Fitting a nanobody to a Bacteroides DUF1266 domain-containing protein

This site on a DUF1266 domain-containing protein from Bacteroides poses a problem of mixed chemistry. Its helices and loops place acidic and basic groups among tryptophans and exposed backbone, and a binder must recover the cost of stripping water from each polar group it covers. Every structure and binding outcome here comes from computation, not measurement.

Target sequence: MRHMYQFQLMLLGIVLMFSSCGGQSEKRVIEDERLASYMLAGIYTLTGYEGEVEGVTGLFESNLPDTLASDFLSQMQEGYTDLLIFPFKEGTPKSSILRELKNSWGINNKEELLATLEELKNGLHQARFEKCLQAVKENGGDNADINAIDCAKYGIDKEDVAFVIKNFDKISATGIKAWDYARYANNVNMAQGAGLLTDVECDELMKSLLATARASYSDWKTYFSDFDMGRRFWGGDESNAEMFSRNAALLGSDNAYLIYKYIPLQVTE

Starting nanobody: DVQLQASGGGSVQAGGSLRLSCVASQNVSRFYRLGWYRQVPGSQRERVALIEPGNIKYAGSVEGRFTISRDNAKNSIYLQMNNLKPEDSAVYYCRAYKKDDYWGQGTQVTVSS

The predicted pose of the binder on its target:
């Protein structure tokens, strides 16, 4: 199964009619650090709902057609909080989530989970990617000859270096850090659903991750573009690669029915 | 410290099969990457097969013919090699990686035409 989860998307909204124009001429921004932290998992969480990211935006559009309504932002915030924070609702068996953690990550308990989270935050995949990038830069960049690179010198695989050469002109200054961060965030959500972490522990871990992500990223478009590069470097199935690329592009877009438009990754003064 | 012991190499005629084994001194479930690599004299070591979280990769030249697997209860990783060709002749090394790399000592595979 290429999708990690399937969810039934339900928005229970109360339409409130407001007579006053709460006229805000400033850029419309929601201040919600907790929700911002769980948005780091959005590529996994929102792709898991029926219709993926496009299905989620379609549901919000159907329920909130007037984007200028005075309650639009609060309704968006409430709806996305329900979707993104602790997405494994009471109907998801804990044993299924535990099996996923075991089979995909070798995680059998809280201690192993926390060790894996620390490695992801410190650049589990980014560290290998940087070694490959260093080798390519030192040996000709986009003109590098893979057969002339001494991969053993850099402690890397020839095959990973070949990927970096092929994609050299598309690599951002932040590399693939978002690949590690999104996987950290997704593992926190799974651990919450499996009962390995309390809600408070999850919030503390996600707050720490958000601070780490903000040290490197200023916008969601770059974050999700780096996720896509990292997933392709990781080398998953071709059909999954196209699906994740499509959804990452949607999450980085300017769509009025995505929470990412209203909660920026970086907080400006 | 981790030790890896590779075995199962030998001589075989083209079209034949071999199964390589690698026994680790620690539980193989603790490693991020488990793999088989091969090397001919004068060339760089190349990746033949790899297991990592949620992913199994093969070199294009062996896909469909070789199968990597692991047995956590026996602390072992395996490479089943079917329909062997003379160009598969090499020293085969197992690898386990988390923070540091650990390599087996190698086992020779020789495929005669």
């Amino acid at each position: 199964m290429r999708h990690m989860y399937q969810f039934q998307l339900m928005l229970l909204g109360i339409v409130l009619m407001f007579s006053s124009c709460g006229g805000q001429s400033e850029k419309r921004v929601i201040e919600d650090e907790r929700l911002a932290s769980y948005m780091l998992a959005g590529i996994y969480t929102l792709t898991g709902y029926e219709g993926e990211v496009e299905g989620v935006t379609g549901l919000f559009e159907s329920n909130l057609p007037d984007t200028l309504a005075s309650d639009f932002l609060s309704q968006m915030q409430e709806g996305y909080t329900d979707l993104l924070i602790f997405p494994f609702k009471e109907g998801t068996p804990k044993s299924s989530i535990l099996r996923e953690l075991k089979n995909s990550w070798g995680i059998n308990n809280k201690e192993e989970l926390l060790a894996t989270l620390e490695e992801l935050k410190n650049g589990l995949h980014q560290a290998r990617f940087e070694k490959c990038l260093q080798a390519v830069k030192e040996n000709g960049g986009d003109n590098a000859d893979i057969n002339a690179i001494d991969c053993a010198k850099y402690g890397i695989d020839k095959e990973d270096v070949a990927f970096v050469i092929k994609n050299f002109d598309k690599i951002s200054a932040t590399g693939i850090k978002a690949w590690d961060y999104a996987r950290y965030a997704n593992n926190v959500n799974m651990a919450q659903g499996a009962g390995l972490l309390t809600d408070v522990e999850c919030d503390e871990l996600m707050k720490s991750l958000l601070a780490t992500a903000r040290a490197s990223y200023s916008d969601w478009k770059t974050y999700f573009s780096d996720f896509d590069m990292g997933r392709r470097f990781w080398g998953g199935d071709e059909s999954n690669a196209e699906m994740f690329s499509r959804n990452a592009a949607l999450l980085g877009s300017d769509n009025a029915y995505l929470i990412y438009k209203y909660i920026p990754l970086q907080v400006t003064e | 410290d981790v030790q890896l012991q590779a075995s199962g190499g030998g001589s075989v005629q083209a079209g034949g099969s071999l199964r390589l084994s690698c026994v680790a001194s620690q539980n193989v479930s603790r490693f991020y990457r488990l793999g088989w690599y091969r090397q001919v004299p004068g060339s760089q070591r190349e990746r033949v097969a790899l297991i990592e979280p949620g992913n199994i990769k093969y070199a294009g030249s062996v896909e469909g013919r070789f199968t990597i697997s692991r047995d956590n209860a026996k602390n072992s990783i395996y490479l089943q090699m079917n329909n062997l060709k003379p160009e598969d002749s090499a020293v085969y090394y197992c690898r386990a990686y988390k923070k540091d790399d650990y390599w087996g000592q190698g086992t020779q595979v020789t495929v005669s035409s």

Residues are numbered sequentially along each chain, without an antibody numbering scheme. Every mutation is in the binder, and each step is made on the running best and compared with it.

1. Does predicted binding rise after Arg33Phe + Asn55Phe? Result: Yes, it rises. In CDR1, Arg33 forms salt bridges with the target's Asp157 and Asp160 but crowds the like-charged Arg128; Phe33 instead lies against the target's Leu124 and His125. In CDR2, Asn55 hydrogen-bonds to the backbone of target Trp234 and Gly235, whereas Phe55 covers both and Gly236. Less repulsion and more buried surface may outweigh the lost polar bonds, though neither mutation can be credited alone. Both are carried forward.

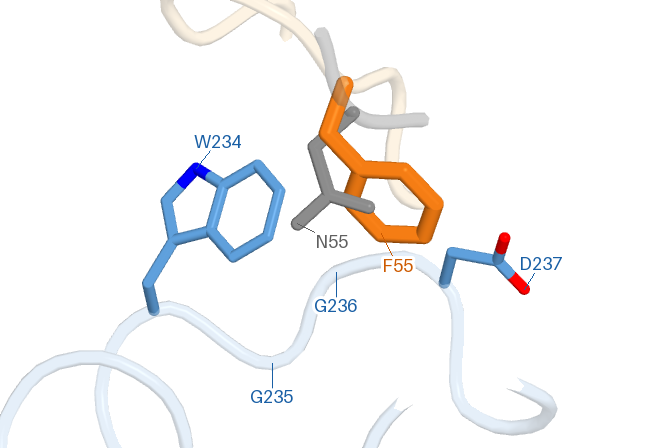
Asn55Phe beside target Trp234, Gly235 and Gly236, with the old side chain gray, the new one orange and the target's residues blue. Each close-up shows one of several predicted models, with close polar atoms joined by dashes; a bond that most other predictions lack is treated as absent in the text.

2. Does Glu52Leu + Phe55Met leave binding intact? Result: No, it is predicted to impair binding severely. In the running best, CDR2's Glu52 pairs with the target's Arg128. Leucine cannot balance that charge, and methionine replaces a flat ring with a flexible chain. The variant cannot be placed reliably on the target, so these explanations remain inferences. Both mutations are dropped.

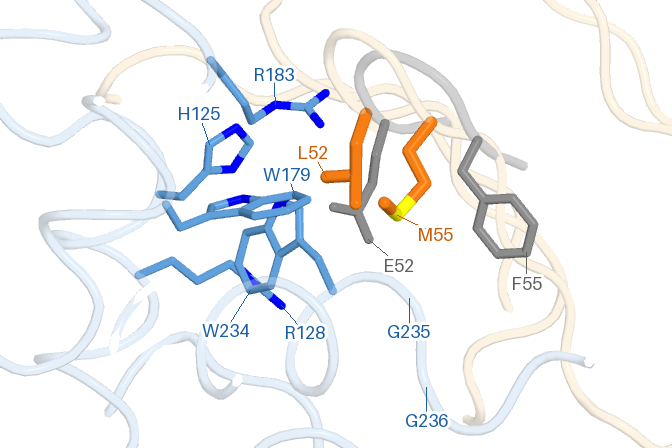
Glu52Leu + Phe55Met near target Arg128, Trp234 and Gly235.

3. How does Arg30Tyr + Glu52Tyr alter the way the binder recognises the target? Result: Predicted recognition worsens sharply, and no dependable binding geometry emerges. Arg30 in CDR1 has no lasting contact to lose, so suspicion falls on Glu52, whose salt bridge to target Arg128 a neutral tyrosine cannot replace. The running best stands.

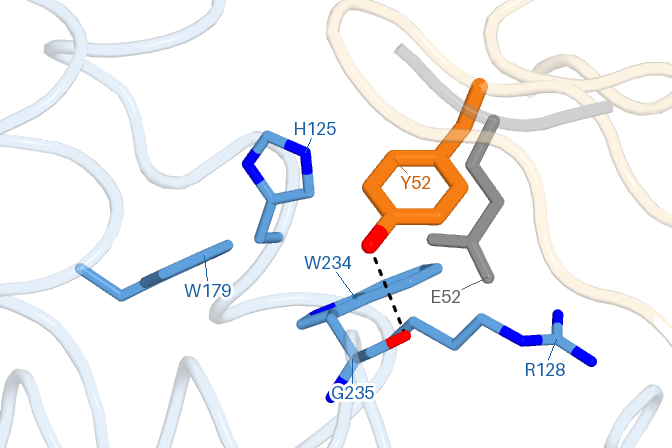
Glu52Tyr near target His125, Arg128 and Trp234.

4. Does Tyr32Asp + Arg95Asn confer improved recognition of the target? Result: No, predicted recognition worsens. CDR1's Tyr32 rests against target Thr116, Glu119 and Leu124. Asp32 keeps only the leucine contact and brings a negative charge near Glu119. In CDR3, Asn95 loses the salt bridge that Arg95 makes with target Asp157. Either change could hurt, and neither is kept.

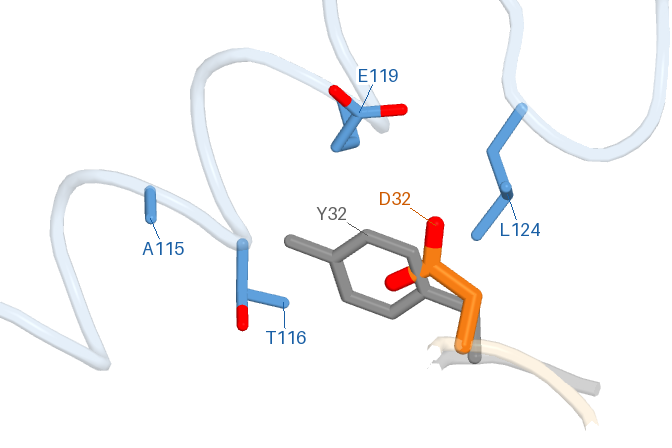
Tyr32Asp beside target Thr116, Glu119 and Leu124.

5. Is Lys98Arg likely to be harmful to binding? Result: No, it is predicted to be beneficial. In the running best, CDR3's Lys98 has no stable partner. Arg98 forms a salt bridge with the target's Glu119, and the binder's Tyr32 gains a hydrogen bond to that same glutamate. The charge is unchanged, so arginine's reach and broad guanidinium group probably make the difference. This lone mutation joins the running best.

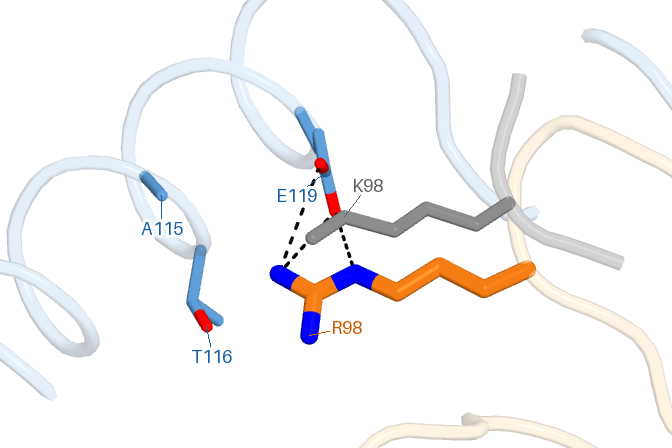
Lys98Arg beside target Ala115, Thr116 and Glu119.

6. Does predicted binding rise after Gly54Leu + Arg95Ser? Result: No, it falls steeply, leaving the binder's position uncertain. Gly54 in CDR2 only grazes target Ser104 and Trp234, and leucine adds bulk there. Serine at 95 gives up the salt bridge to target Asp157. The two effects cannot be separated, and the pair is discarded.

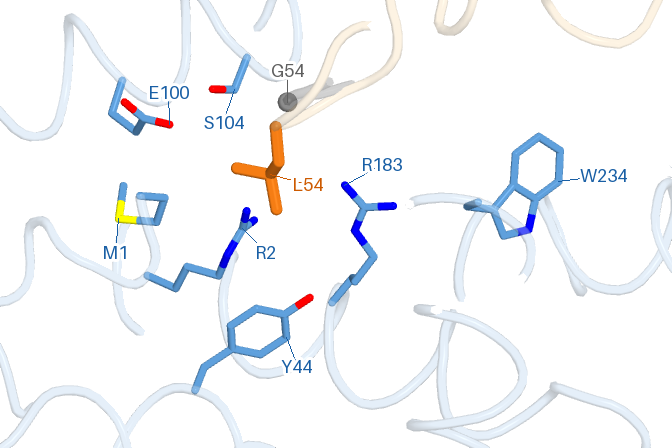
Gly54Leu near target Ser104, Arg183 and Trp234.

7. Does Glu52Tyr + Phe55Thr + Lys57Trp leave binding intact? Result: No, predicted binding is badly impaired, with no trustworthy arrangement of the complex. All three original CDR2 residues touch the target's Trp234. Glu52 also pairs with Arg128, while Lys57, despite lying near that arginine, pairs with Asp160 and hydrogen-bonds to the backbone of Phe233 and Trp234. New aromatic rings presumably cannot make up for two lost salt bridges and the Phe55 ring. None is retained.

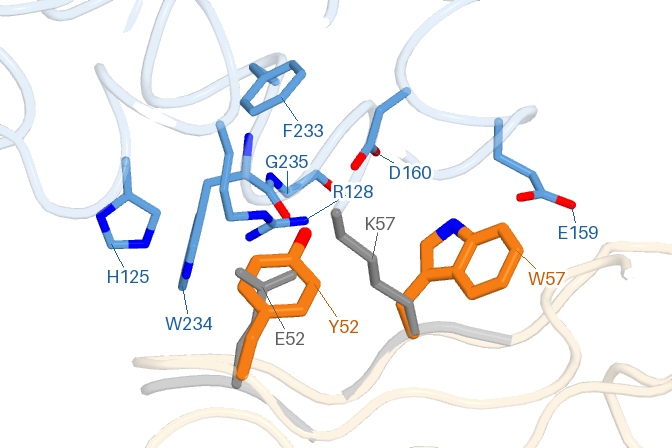
Glu52Tyr + Lys57Trp, with the variant laid onto the earlier design's pose, near target Arg128, Asp160 and Trp234.

8. How does Glu52Val + Phe55His alter the way the binder recognises the target? Result: Predicted recognition becomes far worse, and the model offers no convincing placement. Valine removes the charge facing target Arg128, while histidine offers a smaller, more polar ring where Phe55 meets target Trp234, Gly235 and Glu238. Loss of Glu52 is the common thread with steps 2, 3 and 7, though it always has company. The running best is unchanged.

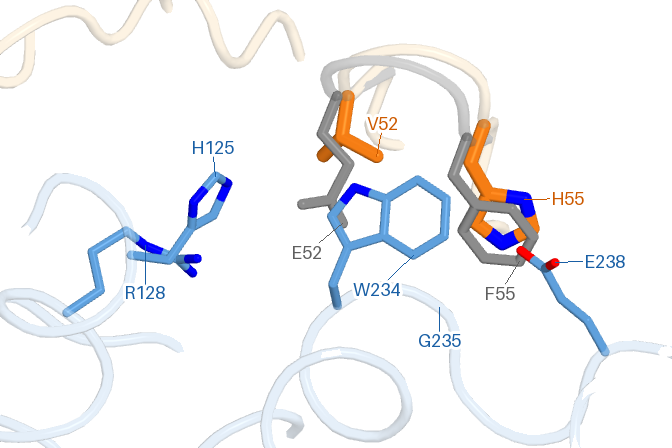
Glu52Val + Phe55His near target Arg128, Trp234 and Glu238.

9. Does Ser29Leu + Pro53Glu + Tyr97Trp confer improved recognition of the target? Result: Yes, predicted recognition improves. CDR2's Pro53 touches target Trp105 and uses its backbone to hydrogen-bond with Arg183 and Trp234. Glu53 keeps the Trp105 contact, hydrogen-bonds to His125 and Trp234, and forms a salt bridge with Arg183. CDR1's Leu29 loses serine's faint contact with target Gly106, and CDR3's Trp97 brushes Arg128 where tyrosine had no partner. The new charge pair is the likeliest contributor, but it is not isolated. All three are carried forward.

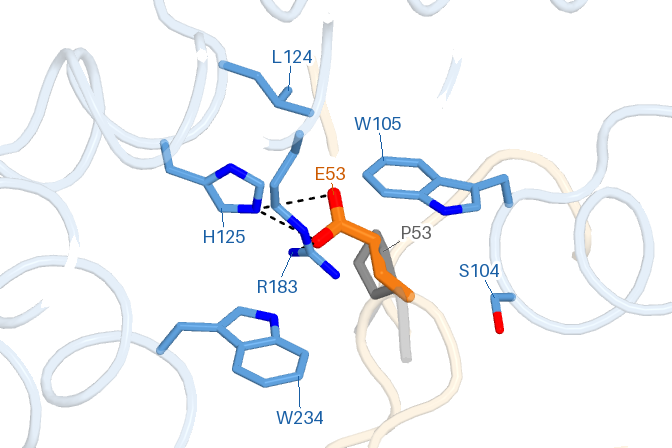
Pro53Glu among target Trp105, His125, Arg183 and Trp234.

10. Is Leu29Ser + Phe33Leu likely to be harmful to binding? Result: No, the prediction is favorable. The restored Ser29 again skims target Gly106. Leu33 gives up phenylalanine's contact with target Leu124 and only brushes Arg128. The binder's Arg30 and Phe31 lose touch with target Glu112, but Tyr32 gains contact with Trp105 and Thr116, including a hydrogen bond to the threonine. The benefit may therefore be indirect, through a resettling of CDR1. Both mutations stay.

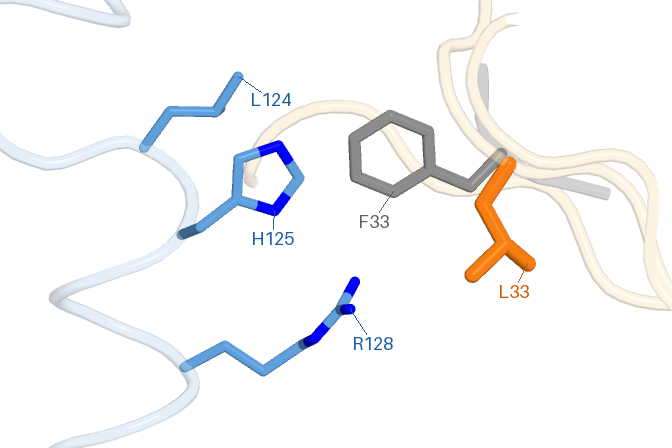
Phe33Leu near target Leu124, His125 and Arg128.

11. Does predicted binding rise after Gly54Ala + Arg98Lys? Result: No, it falls a long way. Ala54 makes the same light contact as glycine with target Asn103 and Ser104, while Lys98 reduces the salt bridge with Glu119 to a faint touch. The binder's Tyr32, Gln44 and Arg47 also lose close contact with target Thr116, Cys151 and Asp157, respectively. The lysine's effect agrees with step 5, but the contacts do not fully explain so large a drop. Both are set aside.

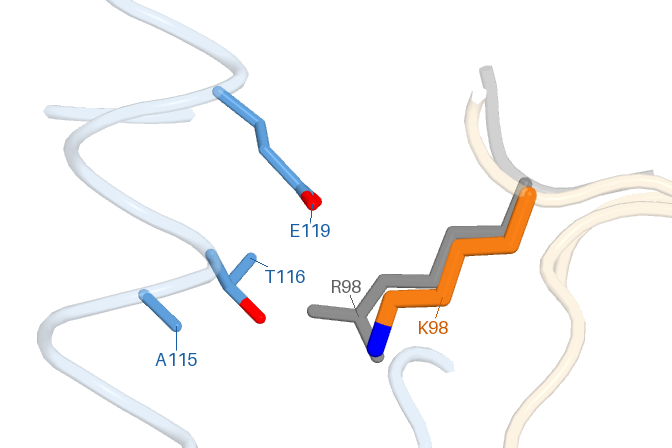
Arg98Lys beside target Thr116 and Glu119.

12. Does Gly54His leave binding intact? Result: No, it impairs predicted binding. His54 gains a hydrogen bond to target Ser104, and the binder's Arg30 pairs with Glu112, yet the same three contacts with Thr116, Cys151 and Asp157 disappear. A side chain here may shift the whole binder or restrict a loop shape that glycine allows. Glycine stays.

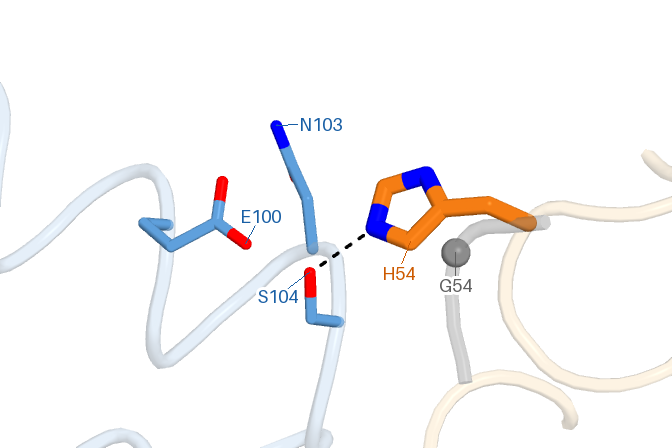
Gly54His beside target Asn103 and Ser104.

13. How does Ser29Ile alter the way the binder recognises the target? Result: Predicted recognition worsens. Where serine only skims target Gly106, isoleucine presses against it and Lys102. Far away in the binder's framework, however, Gln44 loses contact with target Cys151, and Arg47 loses its close fit against Asp157 and its backbone hydrogen bond to Glu159. Extra contact at one edge may tilt the other edge away. Serine is kept.

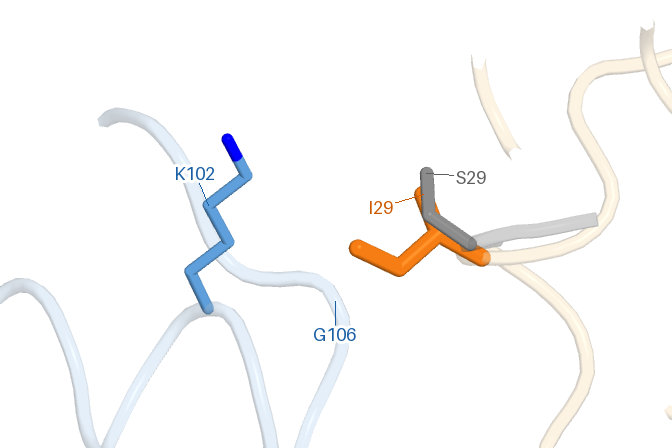
Ser29Ile beside target Lys102 and Gly106.

14. Does Glu53Gln + Gly54Leu confer improved recognition of the target? Result: No, predicted recognition worsens. Gln53 still touches target Trp105 and gains a hydrogen bond to the Ser104 backbone, but the Arg183 salt bridge becomes a hydrogen bond and the bonds to His125 and Trp234 vanish. Leu54 sits against target Asn103 and Ser104, and the three contacts lost in steps 11 and 12 go again. Lost charge and added bulk may both matter. Neither mutation is kept.

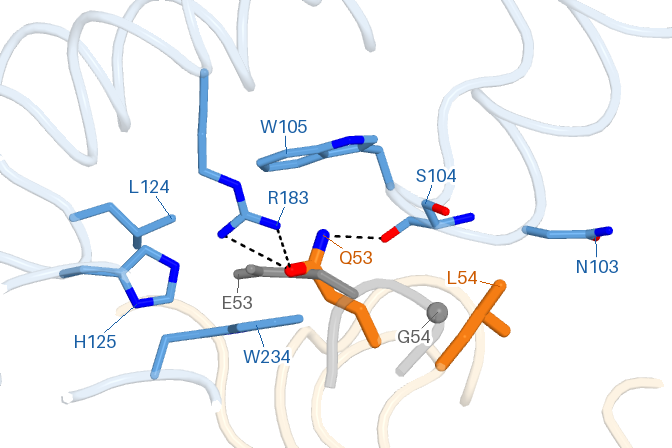
Glu53Gln + Gly54Leu near target Ser104, Trp105 and Arg183.

The overall best is the design from step 10, which differs from the start by Arg33Leu + Pro53Glu + Asn55Phe + Tyr97Trp + Lys98Arg. It is predicted to bind far better than the start, and its interface is modelled with confidence.

Final nanobody: DVQLQASGGGSVQAGGSLRLSCVASQNVSRFYLLGWYRQVPGSQRERVALIEEGFIKYAGSVEGRFTISRDNAKNSIYLQMNNLKPEDSAVYYCRAWRKDDYWGQGTQVTVSS

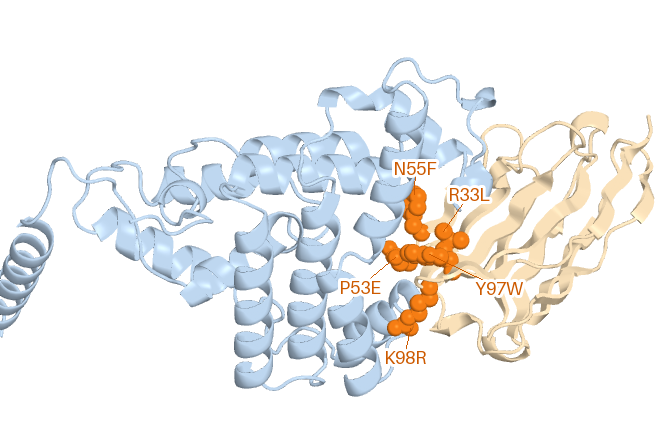
The whole final complex, with the target pale blue, the binder pale orange and the side chains that differ from the start as orange spheres.

What does this target want from a binder? The predictions favor matched charges: binder Glu52 and Glu53 facing target Arg128 and Arg183, Arg95 facing Asp157, and arginine over lysine at 98 facing Glu119. Aromatic side chains accompany them, with Tyr32 against target Trp105, Thr116, Glu119 and Leu124, Phe55 against Trp234, and Trp97 against Leu124 and Arg128. The binder's Tyr37, Gln44, Glu46 and Arg47 hold the target's stretch from Ile149 to Asp160, although these framework residues are never varied. Most other preferences rest on combined mutations.

The predictions also favor an uncharged residue at binder position 33, serine at 29 and glycine at 54. They argue against removing the charge at 52, 53 or 95, placing an acid at 32 near the target's Glu119, and adding bulk that gains a local contact at the expense of the wider interface.